# Side-chain replacements in a nanobody against an archaeal THUMP domain

The target is the THUMP domain of tRNA (guanine(6)-N2)-methyltransferase from Methanocaldococcus jannaschii. Its binding site spans a β-strand, a neighboring helix and the surrounding loops. The binder is a 126-residue nanobody, and each chain is numbered sequentially, without an antibody numbering scheme.

Target sequence: KLIPKINYLSRTIERMNILLHREEIPNIALDDIYKRVYNIDWTEWIKENQSFAIRPLRAGEHNFTSIDIGRVAGEAVIKSYQRDKNIRLKVNLDEPDVIVRVEVIFDELIVGIDT

Starting nanobody: EVQLVESGGGVVQPGGSLRLSCAASGFTVIISEMYWYRQAAGIERELIASIDRGGYTSYVDSVKGRFTISRDNSENTMYLQMNSLRAEDTGLYYCAKSLGLFGFDEYGGFYGKIVWGQGTLVTVSS

The predicted pose of the binder on its target:
């Protein structure tokens, strides 16, 4: 049985410590996700000595998976930080200092962090 | 402890059908994003189908229309119904669940924490 969009959105907002971006993008694609995540100023949220990991989530019908979201979002964060600081951020999946949540709920992109 | 156990593989003739099972413990299947992968000899494991937390499904083109994911809450099990089987469907089939975190290693390799079952072998031959 399919779960309604509003139930997903309610739970998503409840879990994020800090909301960085929320946008409804009709026919959302992976390139849309990359662009928005890339354009966030990650230097405000992740220090040079901190590690991060991506927690993707997907709900609805898409031609991509949450794994694909993780890939494009992770690359976007890394490339954005390199652009701004000329440093490649550290990744740690066991004890990340910052968890970047990137969620695509139907047509809505939601980006936030947990620290 | 999250665990996945696949079953239902076997030998079948082209055009035949099989139903694979992925029995899960340590989490609830019907509210989880889960995947089916397959691995042919000498080839890396490939994603073939997924189901999201809300029950929406996705399939790669080579299996679309022939394979169907379903779930059963009472048995905490995900299924893969495989119809119109072809020789190229031969391989080891795995169900998988992500533990939710993904990243890149220092060499640029993408990775994440994924729980795999042991796999069940499907052989399609005359």
């Amino acid at each position: 049985k399919l779960i309604p969009k509003i139930n997903y959105l309610s739970r998503t907002i409840e879990r994020m410590n800090i909301l960085l971006h929320r946008e409804e993008i009709p026919n959302i694609a992976l390139d849309d996700i990359y662009k928005r995540v890339y354009n966030i100023d990650w230097t405000e949220w992740i220090k040079e000595n901190q590690s991060f990991a991506i927690r993707p989530l997907r709900a609805g019908e898409h031609n991509f998976t949450s794994i694909d979201i993780g890939r494009v979002a992770g690359e976007a964060v890394i490339k954005s930080y390199q652009r701004d600081k000329n440093i490649r951020l550290k990744v740690n999946l066991d004890e990340p200092d910052v968890i970047v949540r990137v969620e695509v709920i139907f047509d809505e992109l939601i980006v936030g962090i947990d620290t | 402890e999250v665990q996945l156990v696949e079953s239902g593989g076997g030998v079948v003739q082209p055009g035949g059908s099989l139903r694979l099972s992925c029995a899960a413990s340590g989490f609830t299947v019907i509210i989880s994003e889960m995947y089916w992968y397959r691995q042919a000899a000498g080839i890396e494991r490939e994603l073939i189908a997924s189901i999201d937390r809300g029950g929406y499904t996705s399939y790669v083109d080579s299996v679309k229309g022939r394979f169907t994911i379903s779930r059963d809450n009472s048995e905490n099990t995900m299924y893969l119904q495989m119809n119109s089987l072809r020789a190229e469907d031969t391989g080891l089939y795995y169900c998988a669940k992500s533990l939710g975190l993904f990243g890149f290693d220092e060499y640029g390799g993408f990775y994440g924490k994924i729980v795999w079952g042991q796999g069940t072998l499907v052989t399609v031959s005359s």

In the starting model, the nanobody's CDR3 loop lies across the target strand around Ile54, the helix from Ile67 to Ile78, and Leu93 in a loop. CDR1 meets target Ser66 and Ile67, while CDR2 reaches target Tyr8, Leu57 and the loop at Gly60. All structures, and all judgments of whether a change strengthens, weakens or preserves binding, are computed rather than measured. Every replacement is in the nanobody, and each mutant is built on and compared with the reference, the best design so far.

1. Y56H and F102L alter two aromatic residues. Tyr56 rests against target Leu2, Gly60, Glu61 and Phe106; Phe102 contacts target Pro56 and Ile67 and shares a backbone hydrogen bond with Ile54. The pair is predicted to be deleterious and is dropped. No reliable bound arrangement emerges, so the loss of nonpolar surface is only a possible cause.

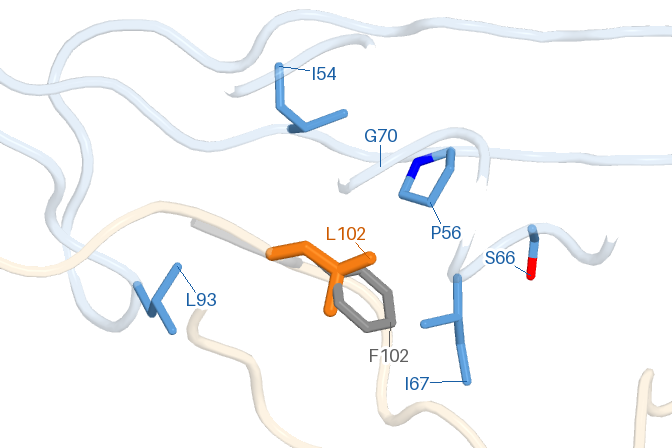
F102L beside target Ile54, Pro56 and Ile67, with the old side chain gray, the new one orange and target residues blue. These views use one predicted model apiece and draw its polar contacts as dashes; the text follows the consensus of the predictions, so the two can differ.

2. V29I enlarges a CDR1 residue that has no persistent contact with the target. The replacement is predicted to be neutral, and the reference stands. Ile29 also stays off the interface, which probably explains the result, although binder Ser50 gains a hydrogen bond to target Arg58.

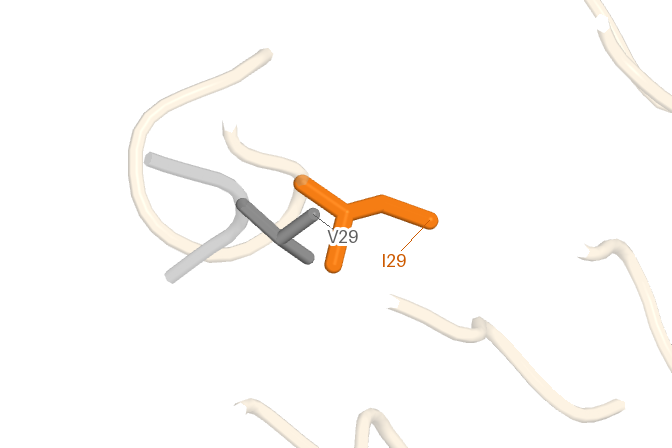
V29I, with no target residue near enough to be drawn.

3. Y111I exchanges a CDR3 ring that lies against target Leu93 for a branched aliphatic side chain. It is computed to be favorable, and this mutant becomes the reference. Ile111 touches the same leucine. A compact, wholly nonpolar group may suit that spot better, though the contacts alone do not explain the gain.

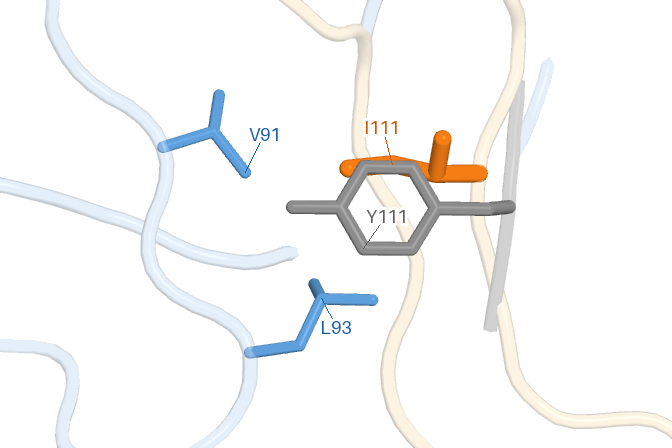
Y111I beside target Val91 and Leu93.

4. I31S puts a small polar residue in CDR1, where Ile31 has no lasting target contact. The change is predicted to be neutral and is not kept. Ser31 finds no partner either, suggesting that the interface depends little on this side chain.

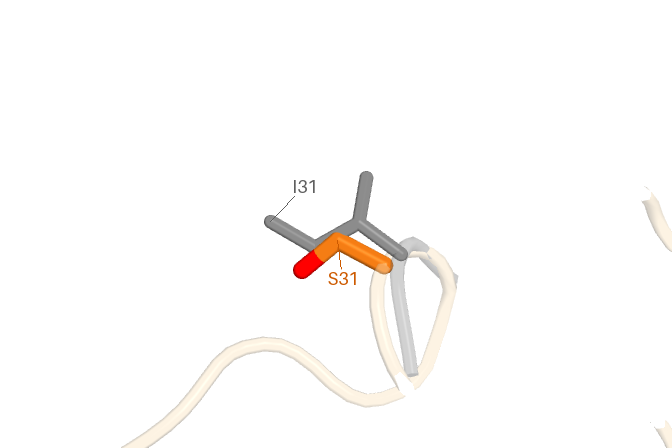
I31S, with no target residue within drawing range.

5. Y35D and F102I are made together. Tyr35 touches target Thr65 and Ile67 and hydrogen-bonds to Ser66, while Phe102 spans target Pro56 and Ile67. The mutant is computed to be unfavorable and is set aside. Asp35 retains only Thr65; Ile102 keeps the backbone bond and Pro56 but trades Ile67 for Gly70. Binder Ser98 now reaches Ile67, and binder Phe110 loses Gly70. Taking both rings off the nonpolar Ile67 is a plausible cost.

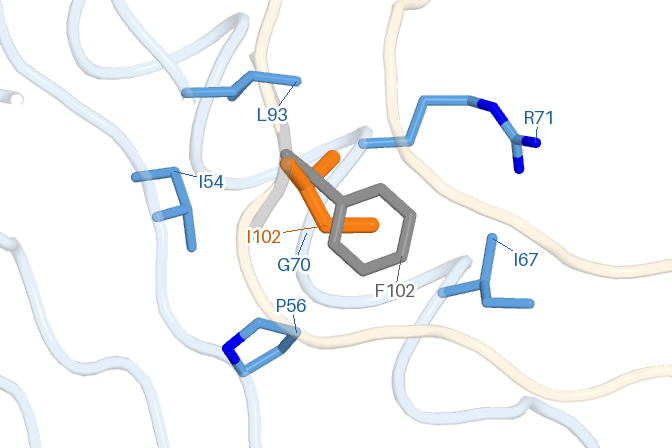
F102I among target Ile54, Pro56, Ile67 and Gly70.

6. R53I, G54A and S58T all fall in CDR2. In the reference, Arg53 only grazes target Ile3, Tyr8 and Leu57, while Gly54 and Ser58 hydrogen-bond to the target backbone at Ile3 and His62, respectively. The combination is predicted to be beneficial, and all three replacements enter the reference. Ile53 settles against target Tyr8 and Leu57, Ala54 joins it on Tyr8, and Thr58 makes only glancing contacts. Binder Asp52 gains a salt bridge to target Arg58, and binder Tyr56 shifts from target Leu2 and Ile3 toward Glu61. The new packing and charge pairing probably outweigh the lost hydrogen bonds, but no single replacement can be credited.

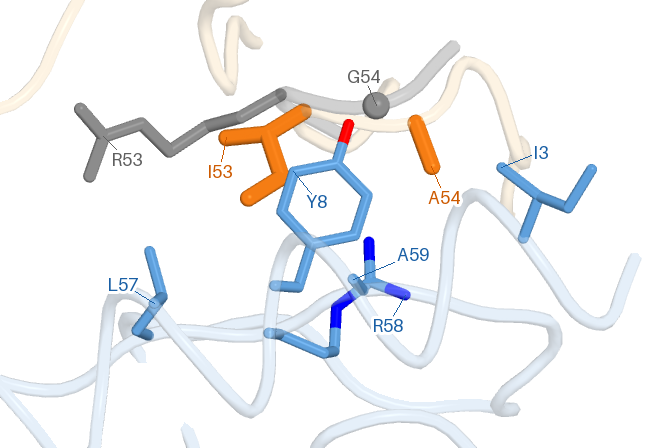
R53I and G54A near target Ile3, Tyr8, Leu57 and Arg58.

7. Y35M and I53Y remove one ring and add another. Tyr35 hydrogen-bonds to target Ser66 and touches Ile67; Ile53 covers target Tyr8 and Leu57. This mutant is predicted to be deleterious, leaving the reference unchanged. Tyr53 keeps the same partners and Met35 contacts target Thr65 and Ile67, but the bond to Ser66 disappears, as does the salt bridge from binder Asp52. These polar losses may outweigh some added packing elsewhere.

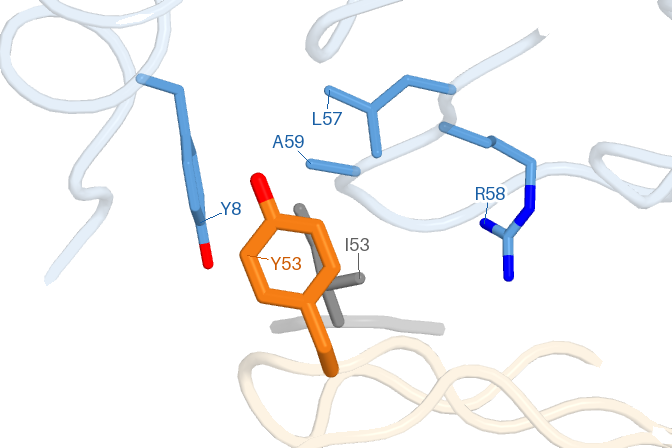
I53Y beside target Tyr8, Leu57 and Arg58.

8. I53D and A54D place carboxylates at two positions that contact target Tyr8, with Ile53 also reaching Leu57. The pair is computed to be strongly unfavorable and is discarded. Asp54 touches and hydrogen-bonds to Tyr8, but Asp53 has no stable partner, and binder Asp52 loses target Arg58. Charged groups are costly to strip of water and probably suit this largely nonpolar patch poorly.

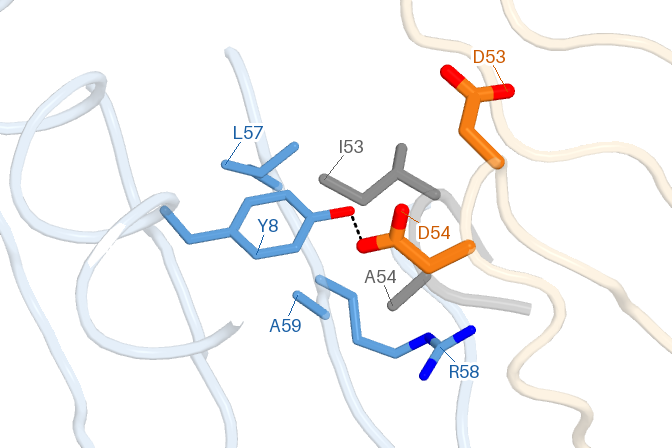
I53D and A54D near target Tyr8, Leu57 and Arg58.

9. E33R reverses a CDR1 charge, and I53V shortens the residue on target Tyr8 and Leu57. Glu33 hydrogen-bonds to both backbone and side chain of target Ser66. The mutant is predicted to be strongly deleterious and is not retained. Arg33 bonds instead to the backbone of target Pro56 and lies near target Arg55, where repulsion is likely. Val53 loses Tyr8, and binder Asp52 loses its bond to target Gly60, so both replacements may contribute.

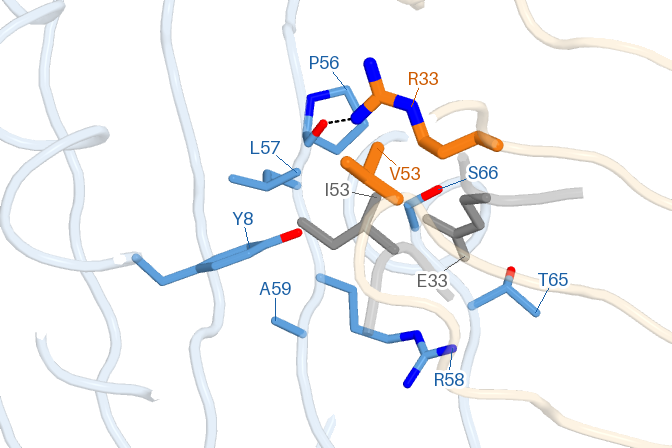
E33R and I53V with target Tyr8, Pro56, Leu57 and Ser66.

10. A54G removes the methyl group that touches target Tyr8, and F102Y adds a hydroxyl to the ring on target Pro56 and Ile67. Together they are computed to be unfavorable, so the reference holds. Gly54 has no sustained contact, whereas Tyr102 preserves the old contacts and adds target Gly70. The cost could come from lost packing, a hydroxyl in nonpolar surroundings, or both.

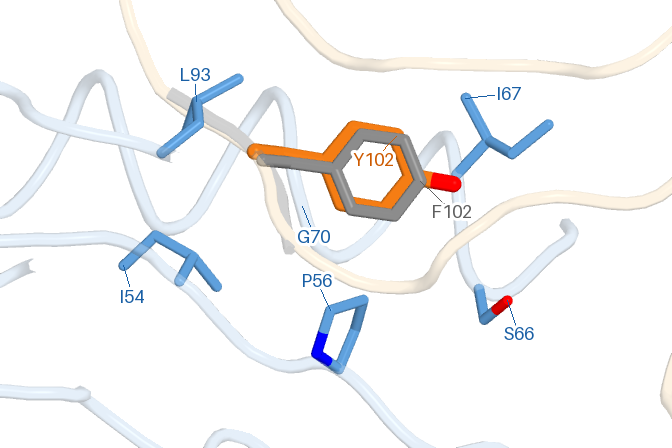
F102Y among target Ile54, Pro56, Ile67 and Gly70.

11. F102G, G103L and I114V redistribute bulk in CDR3. Phe102 engages target Ile54, Pro56 and Ile67, Gly103 brushes target Val91 and Leu93, and Ile114 has no regular target partner. The set is predicted to be highly deleterious and is dropped. The mutant cannot be placed on the target with confidence. Removing the ring and moving a flexible glycine may disturb both packing and loop shape.

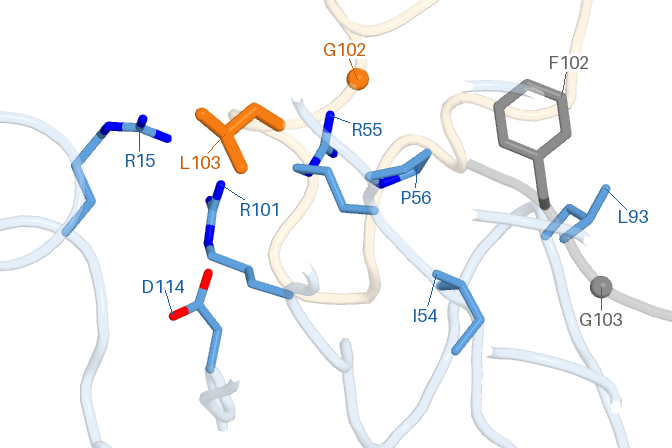
F102G and G103L, overlaid on the reference pose, near target Ile54, Arg55, Pro56 and Leu93.

12. L101Q and F110Y make two CDR3 residues more polar. Leu101 sits against target Ala53, Arg55 and Leu93, and Phe110 against the target helix at Ile67, Gly70 and Arg71. This pair is computed to be strongly unfavorable and is not carried forward. The modelled complex is too uncertain to assign new contacts, though either polar group might be costly to bury.

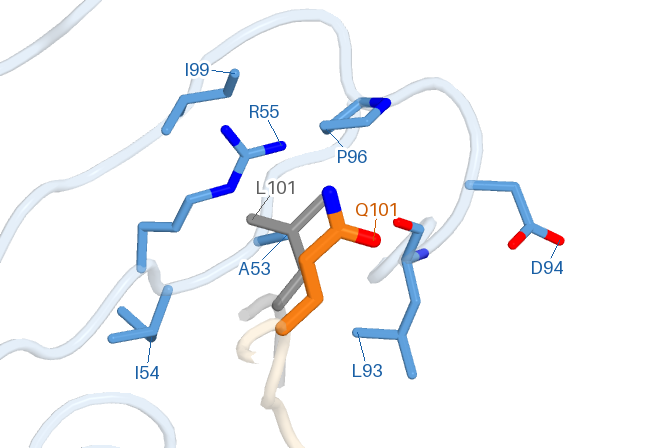
L101Q near target Ala53, Arg55 and Leu93.

13. E33R, D52I and G108R make the binder more positive. Glu33 bonds to target Ser66, Asp52 pairs with target Arg58 and bonds to the Gly60 backbone, and Gly108 skims target Arg88. The mutant is predicted to be severely deleterious, and the reference remains. No dependable pose is found. Removing acids and adding arginines beside an arginine-rich site is a likely reason.

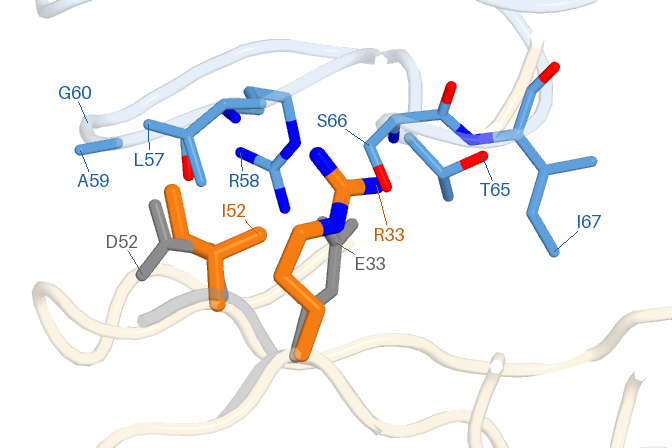
E33R and D52I, overlaid on the reference pose, near target Arg58, Gly60 and Ser66.

14. E33D, Y35H and K113G affect two parts of the interface. Glu33 and Tyr35 hydrogen-bond to target Ser66, while Lys113 touches target Leu93 and forms a salt bridge with Asp94. The combination is computed to be highly unfavorable and is discarded. Asp33 reaches the Ser66 side chain but not its backbone, His35 keeps only the contact with target Ile67, and Gly113 loses both partners. The shorter residues apparently cannot sustain the polar network, though their separate shares are unknown.

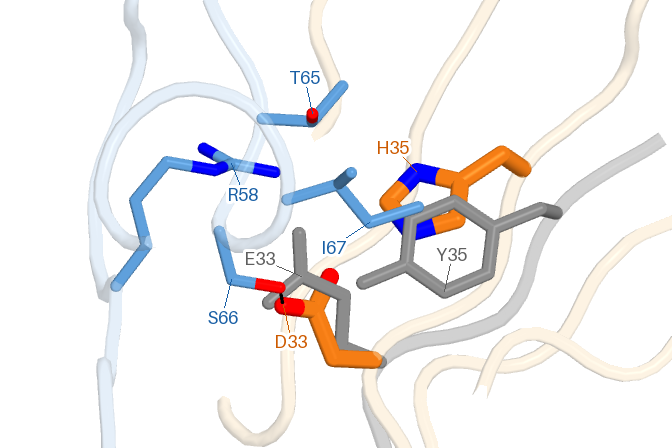
Y35H and E33D beside target Arg58, Thr65, Ser66 and Ile67.

15. F110Y, now made alone, adds a hydroxyl to the ring on target Ile67, Gly70 and Arg71. It is predicted to be strongly deleterious, so Phe110 stays. Tyr110 keeps those contacts and even hydrogen-bonds to the backbone of Ile67 and Arg71, so the contacts do not explain the result. Perhaps bonding to an already satisfied helix backbone fails to repay burial of the hydroxyl. This replacement could account for mutant 12, leaving the effect of L101Q unresolved.

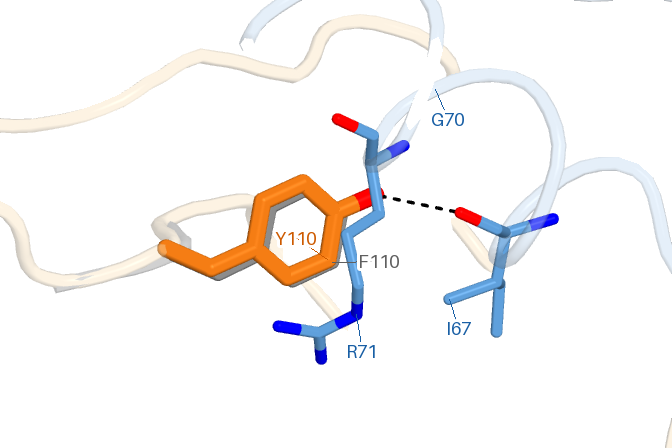
F110Y against target Ile67, Gly70 and Arg71.

16. I31S and G109R change CDR1 and CDR3 residues that both lack consistent target contacts. The pair is predicted to be beneficial and joins the reference. Neither new residue steadily touches the target; binder Phe102 gains target Gly70, and binder Lys113 loses target Leu93. These shifts offer no clear explanation. The neutral result for I31S in mutant 4 points toward G109R, perhaps acting through loop shape, but that comparison used an earlier reference.

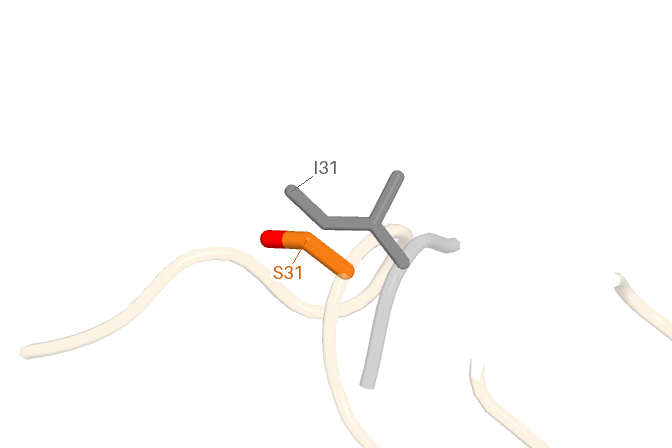
I31S, with no target residue close enough to appear.

Mutant 16 is the best design overall. It carries I31S, R53I, G54A, S58T, G109R and Y111I, is computed to be far more favorable than the starting nanobody, and has a confidently modelled interface.

Final nanobody: EVQLVESGGGVVQPGGSLRLSCAASGFTVISSEMYWYRQAAGIERELIASIDIAGYTTYVDSVKGRFTISRDNSENTMYLQMNSLRAEDTGLYYCAKSLGLFGFDEYGRFIGKIVWGQGTLVTVSS

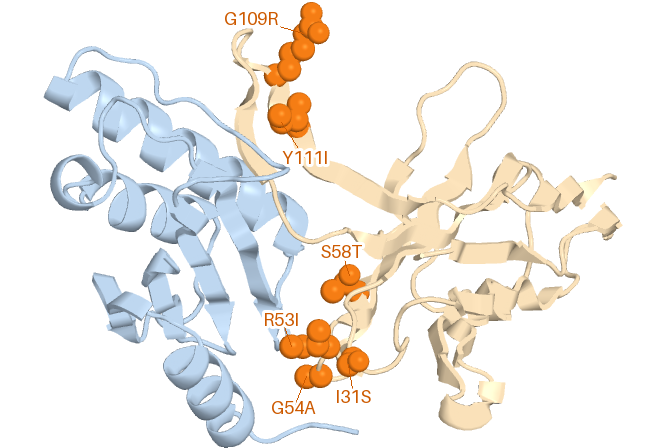
The whole final complex, with the target pale blue, the binder pale orange and side chains that differ from the start as orange spheres.

Against this target, the predictions favor a nonpolar CDR3 core: Phe102 on target Pro56 and Ile67, with its backbone bonded to Ile54; Phe110 on the helix; and isoleucine rather than tyrosine at position 111, on target Leu93. Binder Leu101 and the unvaried Phe104 extend this surface. In CDR2, they favor modest aliphatic residues, Ile53 and Ala54, on the patch formed by target Tyr8 and Leu57, with binder Tyr56 covering the adjacent loops.

Around that core, the favored polar residues have matching charge and sufficient reach. Binder Glu33 and Asp52 pair with target Arg58 in the final model, binder Glu33 and Tyr35 bond to target Ser66, and binder Lys113 pairs with target Asp94. The predictions argue most directly against tyrosine at binder position 110. On the less specific evidence of combined replacements, they also disfavor acids at 53 and 54, arginine at 33, shortening the polar contact residues, and giving up Tyr35 or Phe102.